Mutating a nanobody against the phosphocarrier protein HPr

The target is the phosphocarrier protein HPr from Aquisphaera.

Target sequence: METRVDADAECPAPVARREVTIVNAYGLHMRPSTRFVKLAGTFRSDVWVDFRGARANGKSLLEMTCLGAEHGTSLEIEAKGPDAEQAVAALAELVAAGFHMDDENS

Starting nanobody, numbered sequentially along the chain: QVQLQESGGGLVQAGGSLRLSCAASGNISSDNFMGWYRQAPGKEREFVAGIFDDGYTFYADSVKGRFTISRDNAKNTVYLQMNSLKPEDTAVYYCAVLEWDDEVGRWANQYWGQGTQVTVSS

Computed backbone of the complex, before any changes:
Amino acid sequence: METRVDADAECPAPVARREVTIVNAYGLHMRPSTRFVKLAGTFRSDVWVDFRGARANGKSLLEMTCLGAEHGTSLEIEAKGPDAEQAVAALAELVAAGFHMDDENS
Amino acid sequence: QVQLQESGGGLVQAGGSLRLSCAASGNISSDNFMGWYRQAPGKEREFVAGIFDDGYTFYADSVKGRFTISRDNAKNTVYLQMNSLKPEDTAVYYCAVLEWDDEVGRWANQYWGQGTQVTVSS
């Protein structure tokens, strides 16, 4: 039991944000969304993705696929929790690497 | 039932190297994630390195360039090569395996090893 001042007000979970650009040819369809969701799910933090005013739960395959982000567009990744910085860094790297979709990165 | 057994921990001087291994027994889904976590006294458990079944890896910033994760899928074994060790790396290192459930679209099963102590002296 750690000393806490107020869990809701005084000890907010760390928040991290990172903007990234979609580099794979067909954008954020089912396969890259699945890879994103799988990686996000290994972190304790909540993960959200913002695209053109829409916000998706980064751990929800349906919500991520529904964003419809295309090649050349930008996403904002946000994480809140004890590993928020690690989560956004890892997810940004995945996006920047084109989700390792070899058949789309040419 | 999956069981994980870590090995390779020990005492080492700063600047030295150790190689951790974690062997999984039992049947593991081919769609999985294997990772290393560590916990120093008085601190929360933290992520160190992870590797997916397809070989994709990622690392905590504190270990990038010094640690390398790898796996042997035929043996269901994950390895952590730790180079340029620092006293700050002193911790109990835990192996974890997560199995993906396609039906619900999430990690459904999580297994942990007993941990192996790594102590880096100055």
């Amino acid at each position: 039991m750690e000393t806490r001042v107020d869990a809701d007000a005084e000890c907010p979970a760390p928040v991290a944000r990172r903007e990234v650009t979609i580099v794979n040819a067909y954008g954020l369809h089912m396969r890259p969304s699945t890879r994103f969701v799988k990686l996000a799910g290994t972190f304790r933090s909540d993960v959200w993705v913002d695209f053109r005013g829409a916000r998706a739960n980064g751990k929800s395959l349906l919500e991520m696929t529904c964003l419809g982000a295309e090649h050349g567009t930008s996403l904002e990744i946000e994480a809140k929790g004890p590993d928020a910085e690690q989560a956004v860094a890892a997810l940004a790297e995945l996006v920047a690497a084109g989700f390792h979709m070899d058949d789309e990165n040419s | 039932q999956v069981q994980l057994q870590e090995s390779g921990g020990g005492l080492v001087q700063a600047g030295g190297s150790l190689r951790l291994s974690c062997a999984a027994s039992g049947n593991i889904s081919s769609d999985n994630f294997m990772g290393w976590y560590r916990q120093a006294p008085g601190k929360e458990r933290e992520f160190v390195a992870g590797i997916f079944d397809d070989g994709y890896t990622f690392y905590a910033d504190s270990v990038k360039g010094r640690f390398t994760i790898s796996r042997d899928n035929a043996k269901n074994t994950v390895y952590l090569q730790m180079n340029s060790l620092k006293p700050e790396d002193t911790a109990v290192y835990y192996c974890a395996v997560l199995e993906w459930d396609d039906e619900v679209g999430r990690w459904a099963n999580q297994y942990w090893g007993q941990g192996t102590q790594v102590t880096v002296s100055s």

All structures and binding outcomes here are computed predictions, not laboratory measurements.

The first mutant is F52->W/D54->Y/Y56->H/W100->A, and predicted affinity falls sharply. In the starting nanobody, F52 in CDR2 rests on the target's K38, L39 and T42, Y56 on its L94 and H100, and W100 in CDR3 on its K38. The mutant has no reliable placement, so no single mutation can be blamed. The starting design remains the running best.

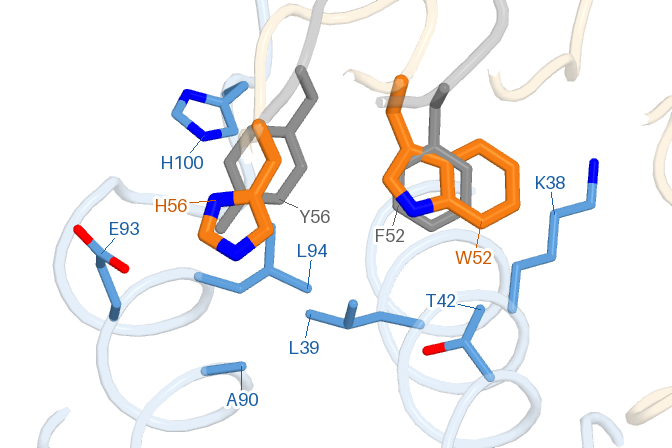
Y56->H and F52->W near the target's K38, L39, T42, L94 and H100, with old side chains gray, new ones orange and target residues blue. Throughout, dashed lines are the polar contacts of just the one model drawn; some don't hold up in repeat predictions, and the text doesn't count them.

D54->F/W107->Y is predicted to be strongly deleterious. In CDR2, F54 lies against the target's R35, which aspartate only grazed. In CDR3, Y107 still meets the target's K38 and G41 but lacks tryptophan's hydrogen bond to the K38 backbone. These modest changes do not readily explain so large a drop.

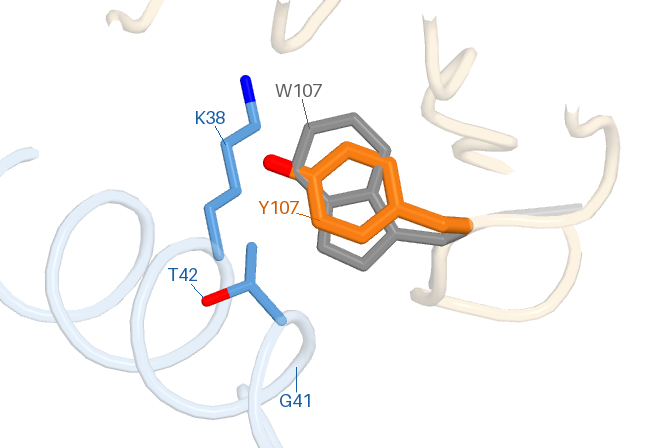
W107->Y beside the target's K38, G41 and T42.

With D31->E/F33->S/D54->N/G105->A, predicted affinity falls. In CDR1, E31 preserves the salt bridge to the target's K38, but S33 hardly reaches the target's T42, which phenylalanine covered. N54 stays marginal, and A105 in CDR3 gains the target's L61. Losing the ring at 33 is a plausible cost.

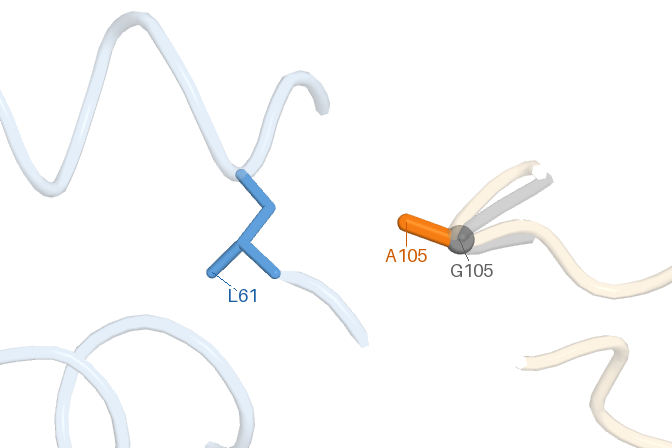
G105->A next to the target's L61.

N32->A/L98->R is predicted to impair binding severely. Neither original residue holds a steady contact with the target. R98 in CDR3 adds a hydrogen bond to the target's G41 backbone, while the binder's D31 loses its salt bridge to K38. A new hydrogen bond does not guarantee a better design.

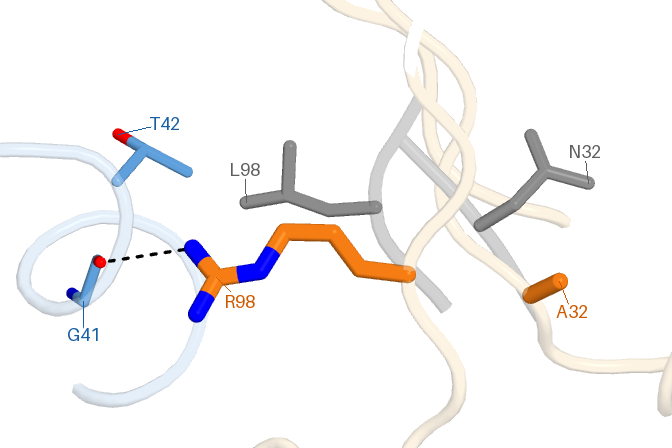
L98->R and N32->A, with the target's G41 and T42.

For D31->I/F52->L/Y56->V/F58->N, predicted affinity drops steeply. The mutant gives up the charge facing the target's K38 and all three aromatic rings of CDR2, including F58, which lay on the target's L39 and F43. It finds no dependable pose, perhaps because too much changes at once.

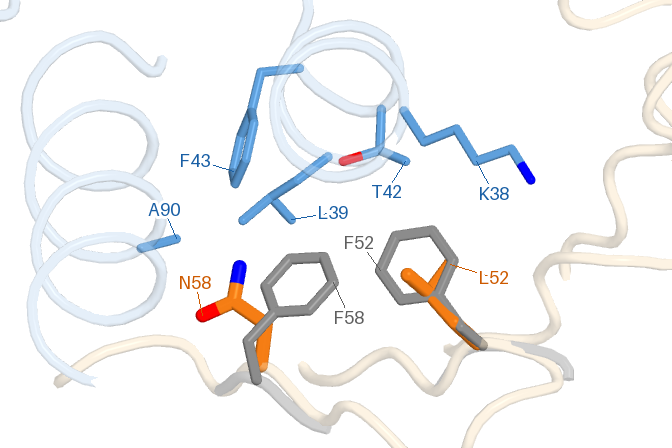
F58->N and F52->L, overlaid on the earlier pose, near the target's K38, L39, T42 and F43.

F33->I/Y56->D is predicted to be highly deleterious, and its placement is uncertain. Isoleucine replaces the ring on the target's T42, and aspartate replaces the one on its L94 and H100. A charge beside leucine could be costly, since it must shed water without gaining a partner.

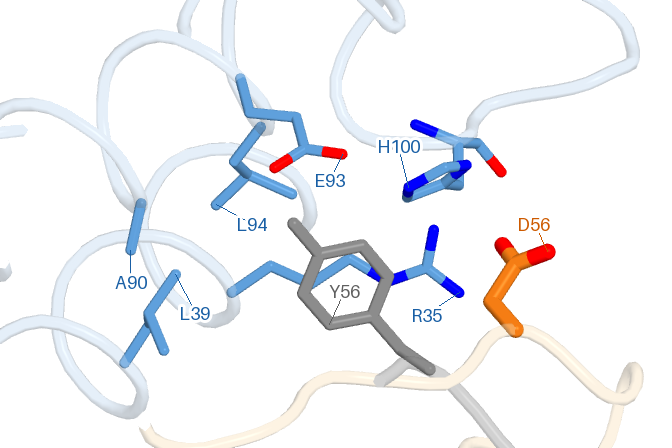
Y56->D amid the target's L39, E93, L94 and H100.

Predicted affinity also falls far with D31->R/F33->I. Arginine reverses the charge that paired with the target's K38, and isoleucine again removes the ring from its T42. Repulsion and poorer packing are both possible, but there is no trustworthy pose to distinguish them.

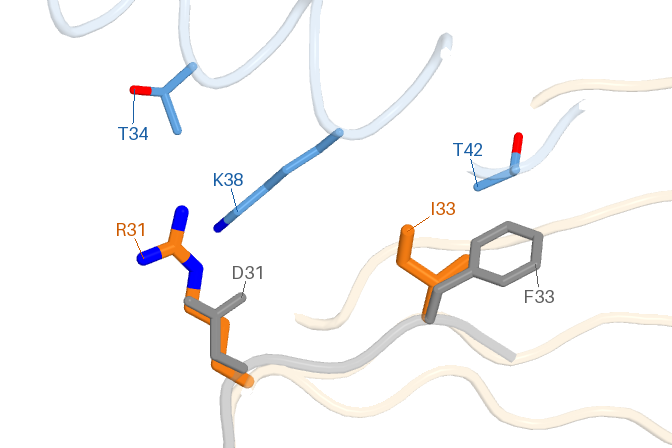
F33->I and D31->R, overlaid on the earlier pose, with the target's T34, K38 and T42.

F33->K/D54->R is predicted to impair binding greatly and leaves no convincing pose. Lysine displaces the ring on the target's T42, and arginine replaces the aspartate near its R35. Both add positive charge facing a helix that already carries R35 and K38, which probably disfavors association.

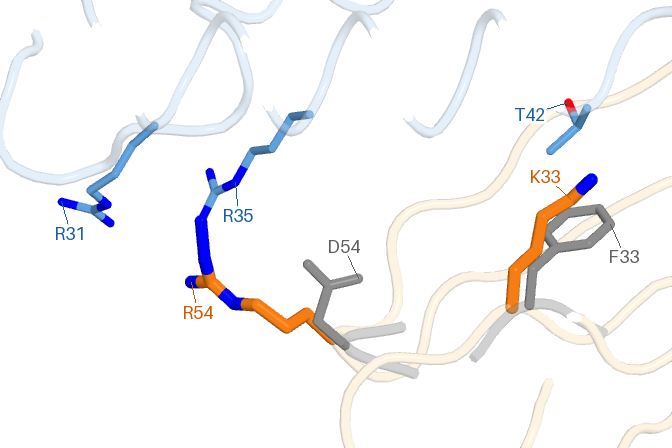
F33->K and D54->R near the target's R31, R35 and T42.

N32->A/F52->L/D54->F/F58->R is predicted to be beneficial and becomes the running best. A32 still has no steady contact. L52 keeps the target's K38 and L39 but releases T42. R58 retains phenylalanine's packing on the target's L39 and F43 and adds hydrogen bonds to T42, including its backbone. Arginine suits such a site, having a greasy stem and a polar tip. F54 now spreads across the target's R35, K38 and L94.

The binder's D53 takes over the K38 salt bridge from D31, and its framework E44 loses one to the target's R44. Its Y56 adds packing on the target's L39 and a hydrogen bond to the A90 backbone. The first three mutations all appeared in unsuccessful mutants, so R58 or the combination may be responsible.

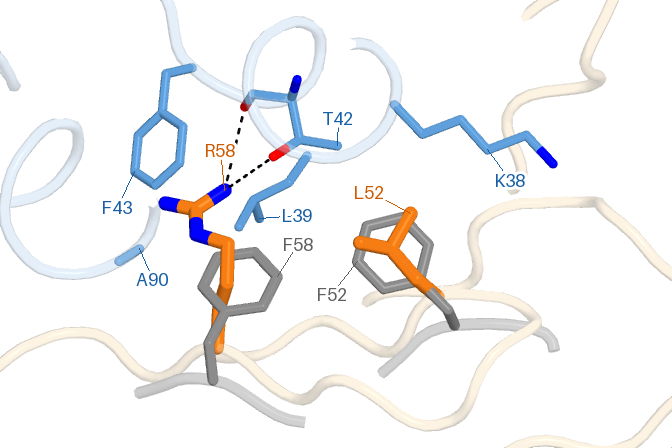
F58->R and F52->L against the target's K38, L39, T42 and F43.

On this new background, F33->Y/F54->Y/Y56->R/G105->P makes predicted affinity fall sharply, with no settled pose. Hydroxyls are added to the rings on the target's T42 and R35, arginine replaces a tyrosine that packed on its L39 and L94, and proline may constrain CDR3. Their effects cannot be separated.

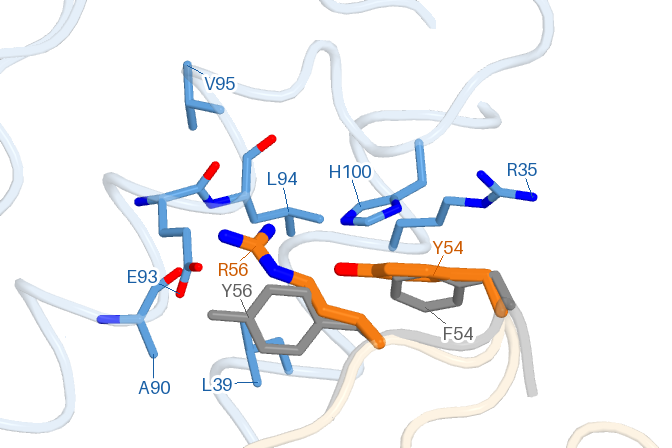
Y56->R and F54->Y, overlaid on the earlier pose, near the target's R35, L39, E93 and L94.

D53->Y/F54->Q/W100->Y/W107->Q is predicted to be severely deleterious. All four original residues touch the target's K38, D53 through its charge and the others through their rings. Changing them together probably dismantles the site around that lysine, and the mutant cannot be placed reliably.

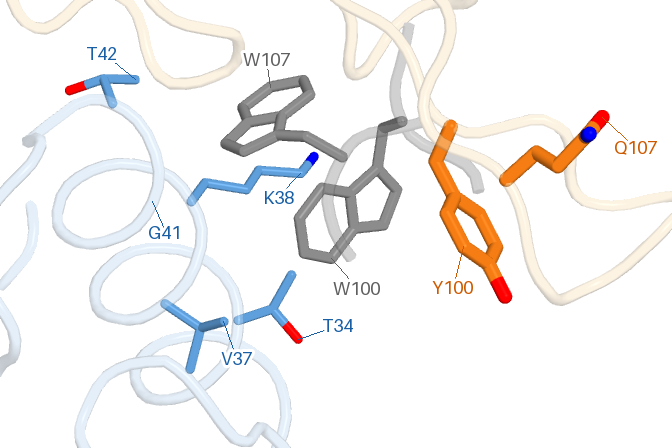
W100->Y and W107->Q, overlaid on the earlier pose, with the target's T34, V37, K38 and G41.

F54->L/G105->H brings a large fall in predicted affinity. L54 keeps the target's R35 but loses K38 and L94, and the binder's L52 also slips off K38. H105 gains the target's L61 without rescuing the design. Leucine may be too small to stand in for the ring here.

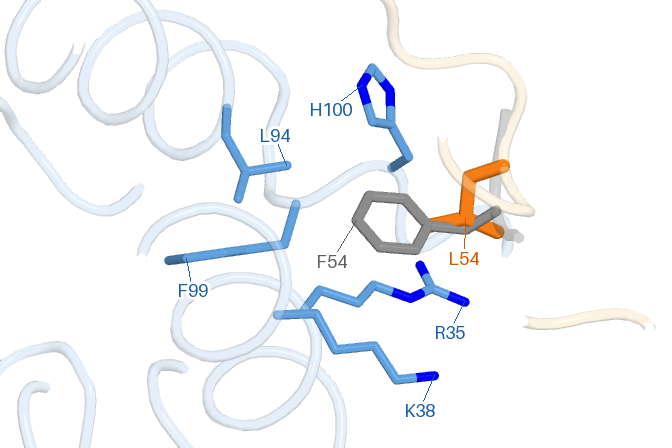
F54->L beside the target's R35, K38 and L94.

Y56->V/W107->Y is predicted to improve binding, and both mutations join the running best. V56 only brushes the target's L39 and H100, abandoning tyrosine's broad packing and its hydrogen bonds to A90 and E93. Y107 stays on the target's K38 and G41 without the backbone hydrogen bond. These losses do not explain the gain. Both mutations appeared earlier in poor mutants, so their value likely depends on the surrounding residues.

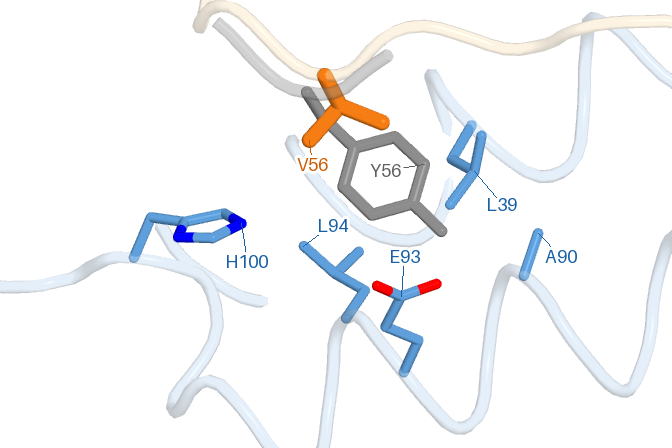
Y56->V near the target's L39, A90, E93, L94 and H100.

From there, L52->K/F54->Y sends predicted affinity far down, and no clear pose emerges. Lysine brings a positive charge to where leucine rested on the target's K38 and L39, a likely mismatch. Tyrosine adds a hydroxyl to the ring on its R35 and K38, which may also contribute.

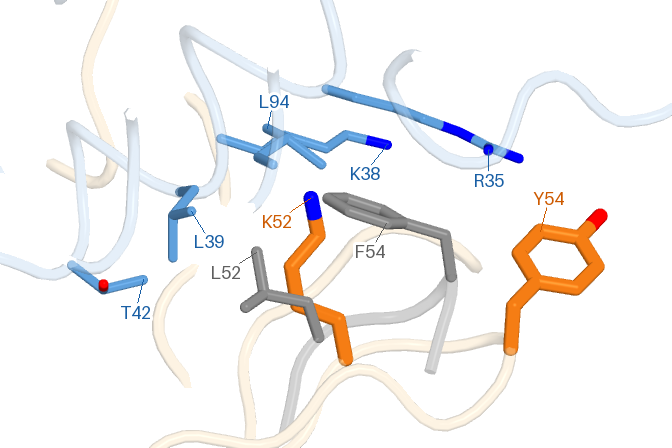
L52->K and F54->Y, overlaid on the earlier pose, with the target's R35, K38 and L39.

F33->S/G105->V is predicted to be deleterious. Serine again leaves the target's T42 largely uncovered, while valine reaches its L61. The binder's Y107 gains T42 and a hydrogen bond to the K38 backbone, but R58 loses its bond to the T42 backbone and W100 leaves the target's T34 and V37. Reaching L61 apparently does not repay these losses.

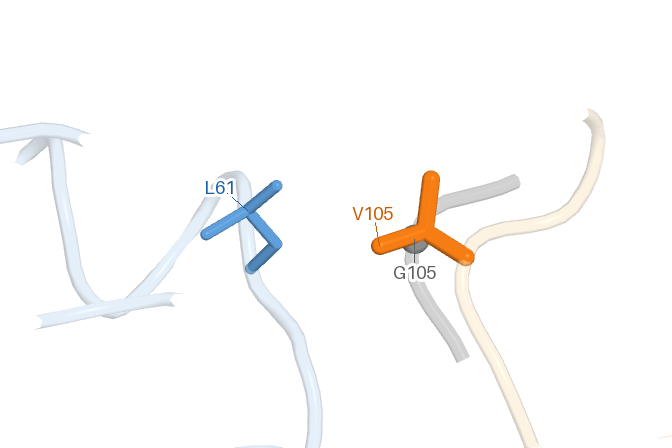
G105->V next to the target's L61.

With L52->F/D53->L/F54->V/Y107->F, predicted affinity falls steeply. Every position changed borders the target's K38: the salt-bridging aspartate goes, 52 grows, 54 shrinks and 107 loses its hydroxyl. The pose is unreliable, so a disrupted lysine site is only an inference.

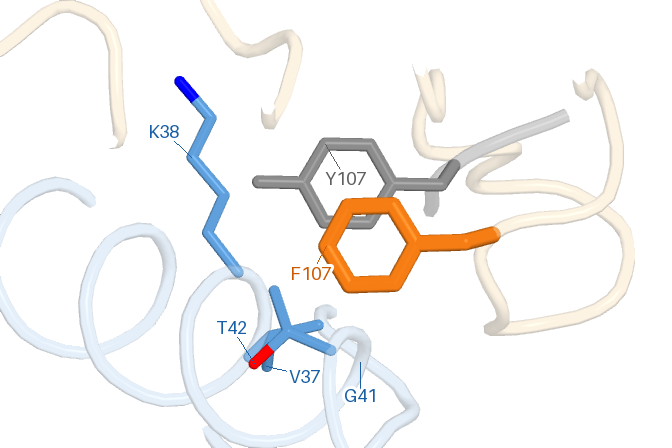
Y107->F, overlaid on the earlier pose, beside the target's V37, K38, G41 and T42.

F54->D/R58->Q is predicted to impair binding heavily, again without a credible pose. Aspartate complements the charge of the target's R35 and K38 but cannot cover their stems as a ring does. Glutamine is shorter than arginine and may fail to span the target's L39, F43 and T42.

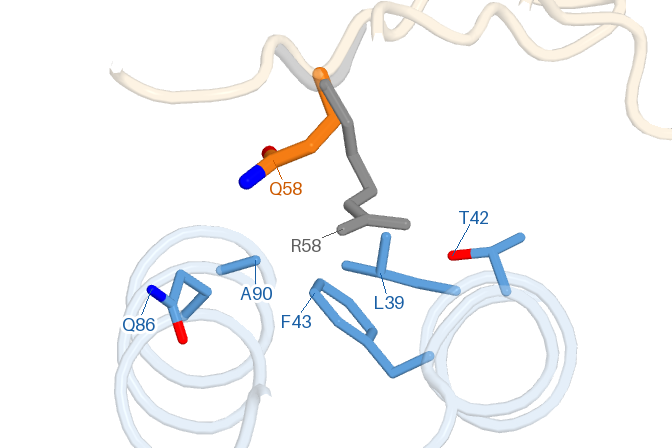
R58->Q, overlaid on the earlier pose, near the target's L39, T42 and F43.

The best design overall carries N32->A/F52->L/D54->F/Y56->V/F58->R/W107->Y. Its predicted affinity is far above that of the starting nanobody, and its interface is modelled with confidence.

Final sequence: QVQLQESGGGLVQAGGSLRLSCAASGNISSDAFMGWYRQAPGKEREFVAGILDFGVTRYADSVKGRFTISRDNAKNTVYLQMNSLKPEDTAVYYCAVLEWDDEVGRYANQYWGQGTQVTVSS

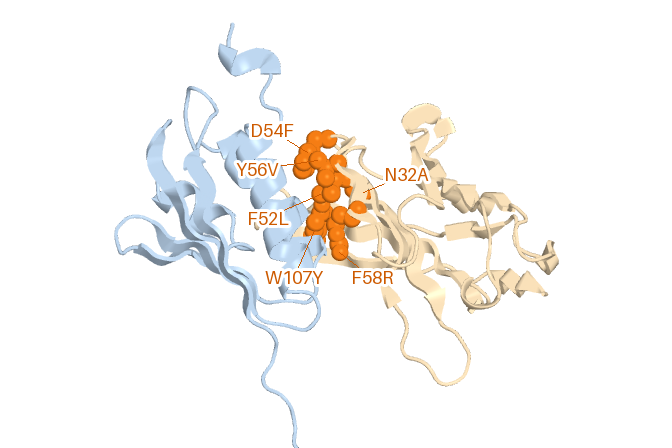
The final complex, with the target pale blue, the binder pale orange and side chains that differ from the start as orange spheres.

The predictions favor a binder that wraps the target's helix from T34 to T42, centered on K38. The binder's D53 supplies an opposing charge, while L52, F54, W100 and Y107 surround the lysine with nonpolar and aromatic surface. F54 also covers the target's R35, W100 its T34 and V37, and Y107 its G41. Further along, the predictions favor phenylalanine at binder position 33 over the target's T42, and arginine at 58, packing on L39 and F43 while hydrogen bonding to T42. A small valine suffices at 56 in this setting.

Mutants that put positive charge near the target's R35 and K38, replace F33 or the acquired F54, or enlarge G105 all fare worse in prediction, although each carries other mutations too. Extra contacts alone are a poor guide, and a mutation that disappoints in one combination can belong in another.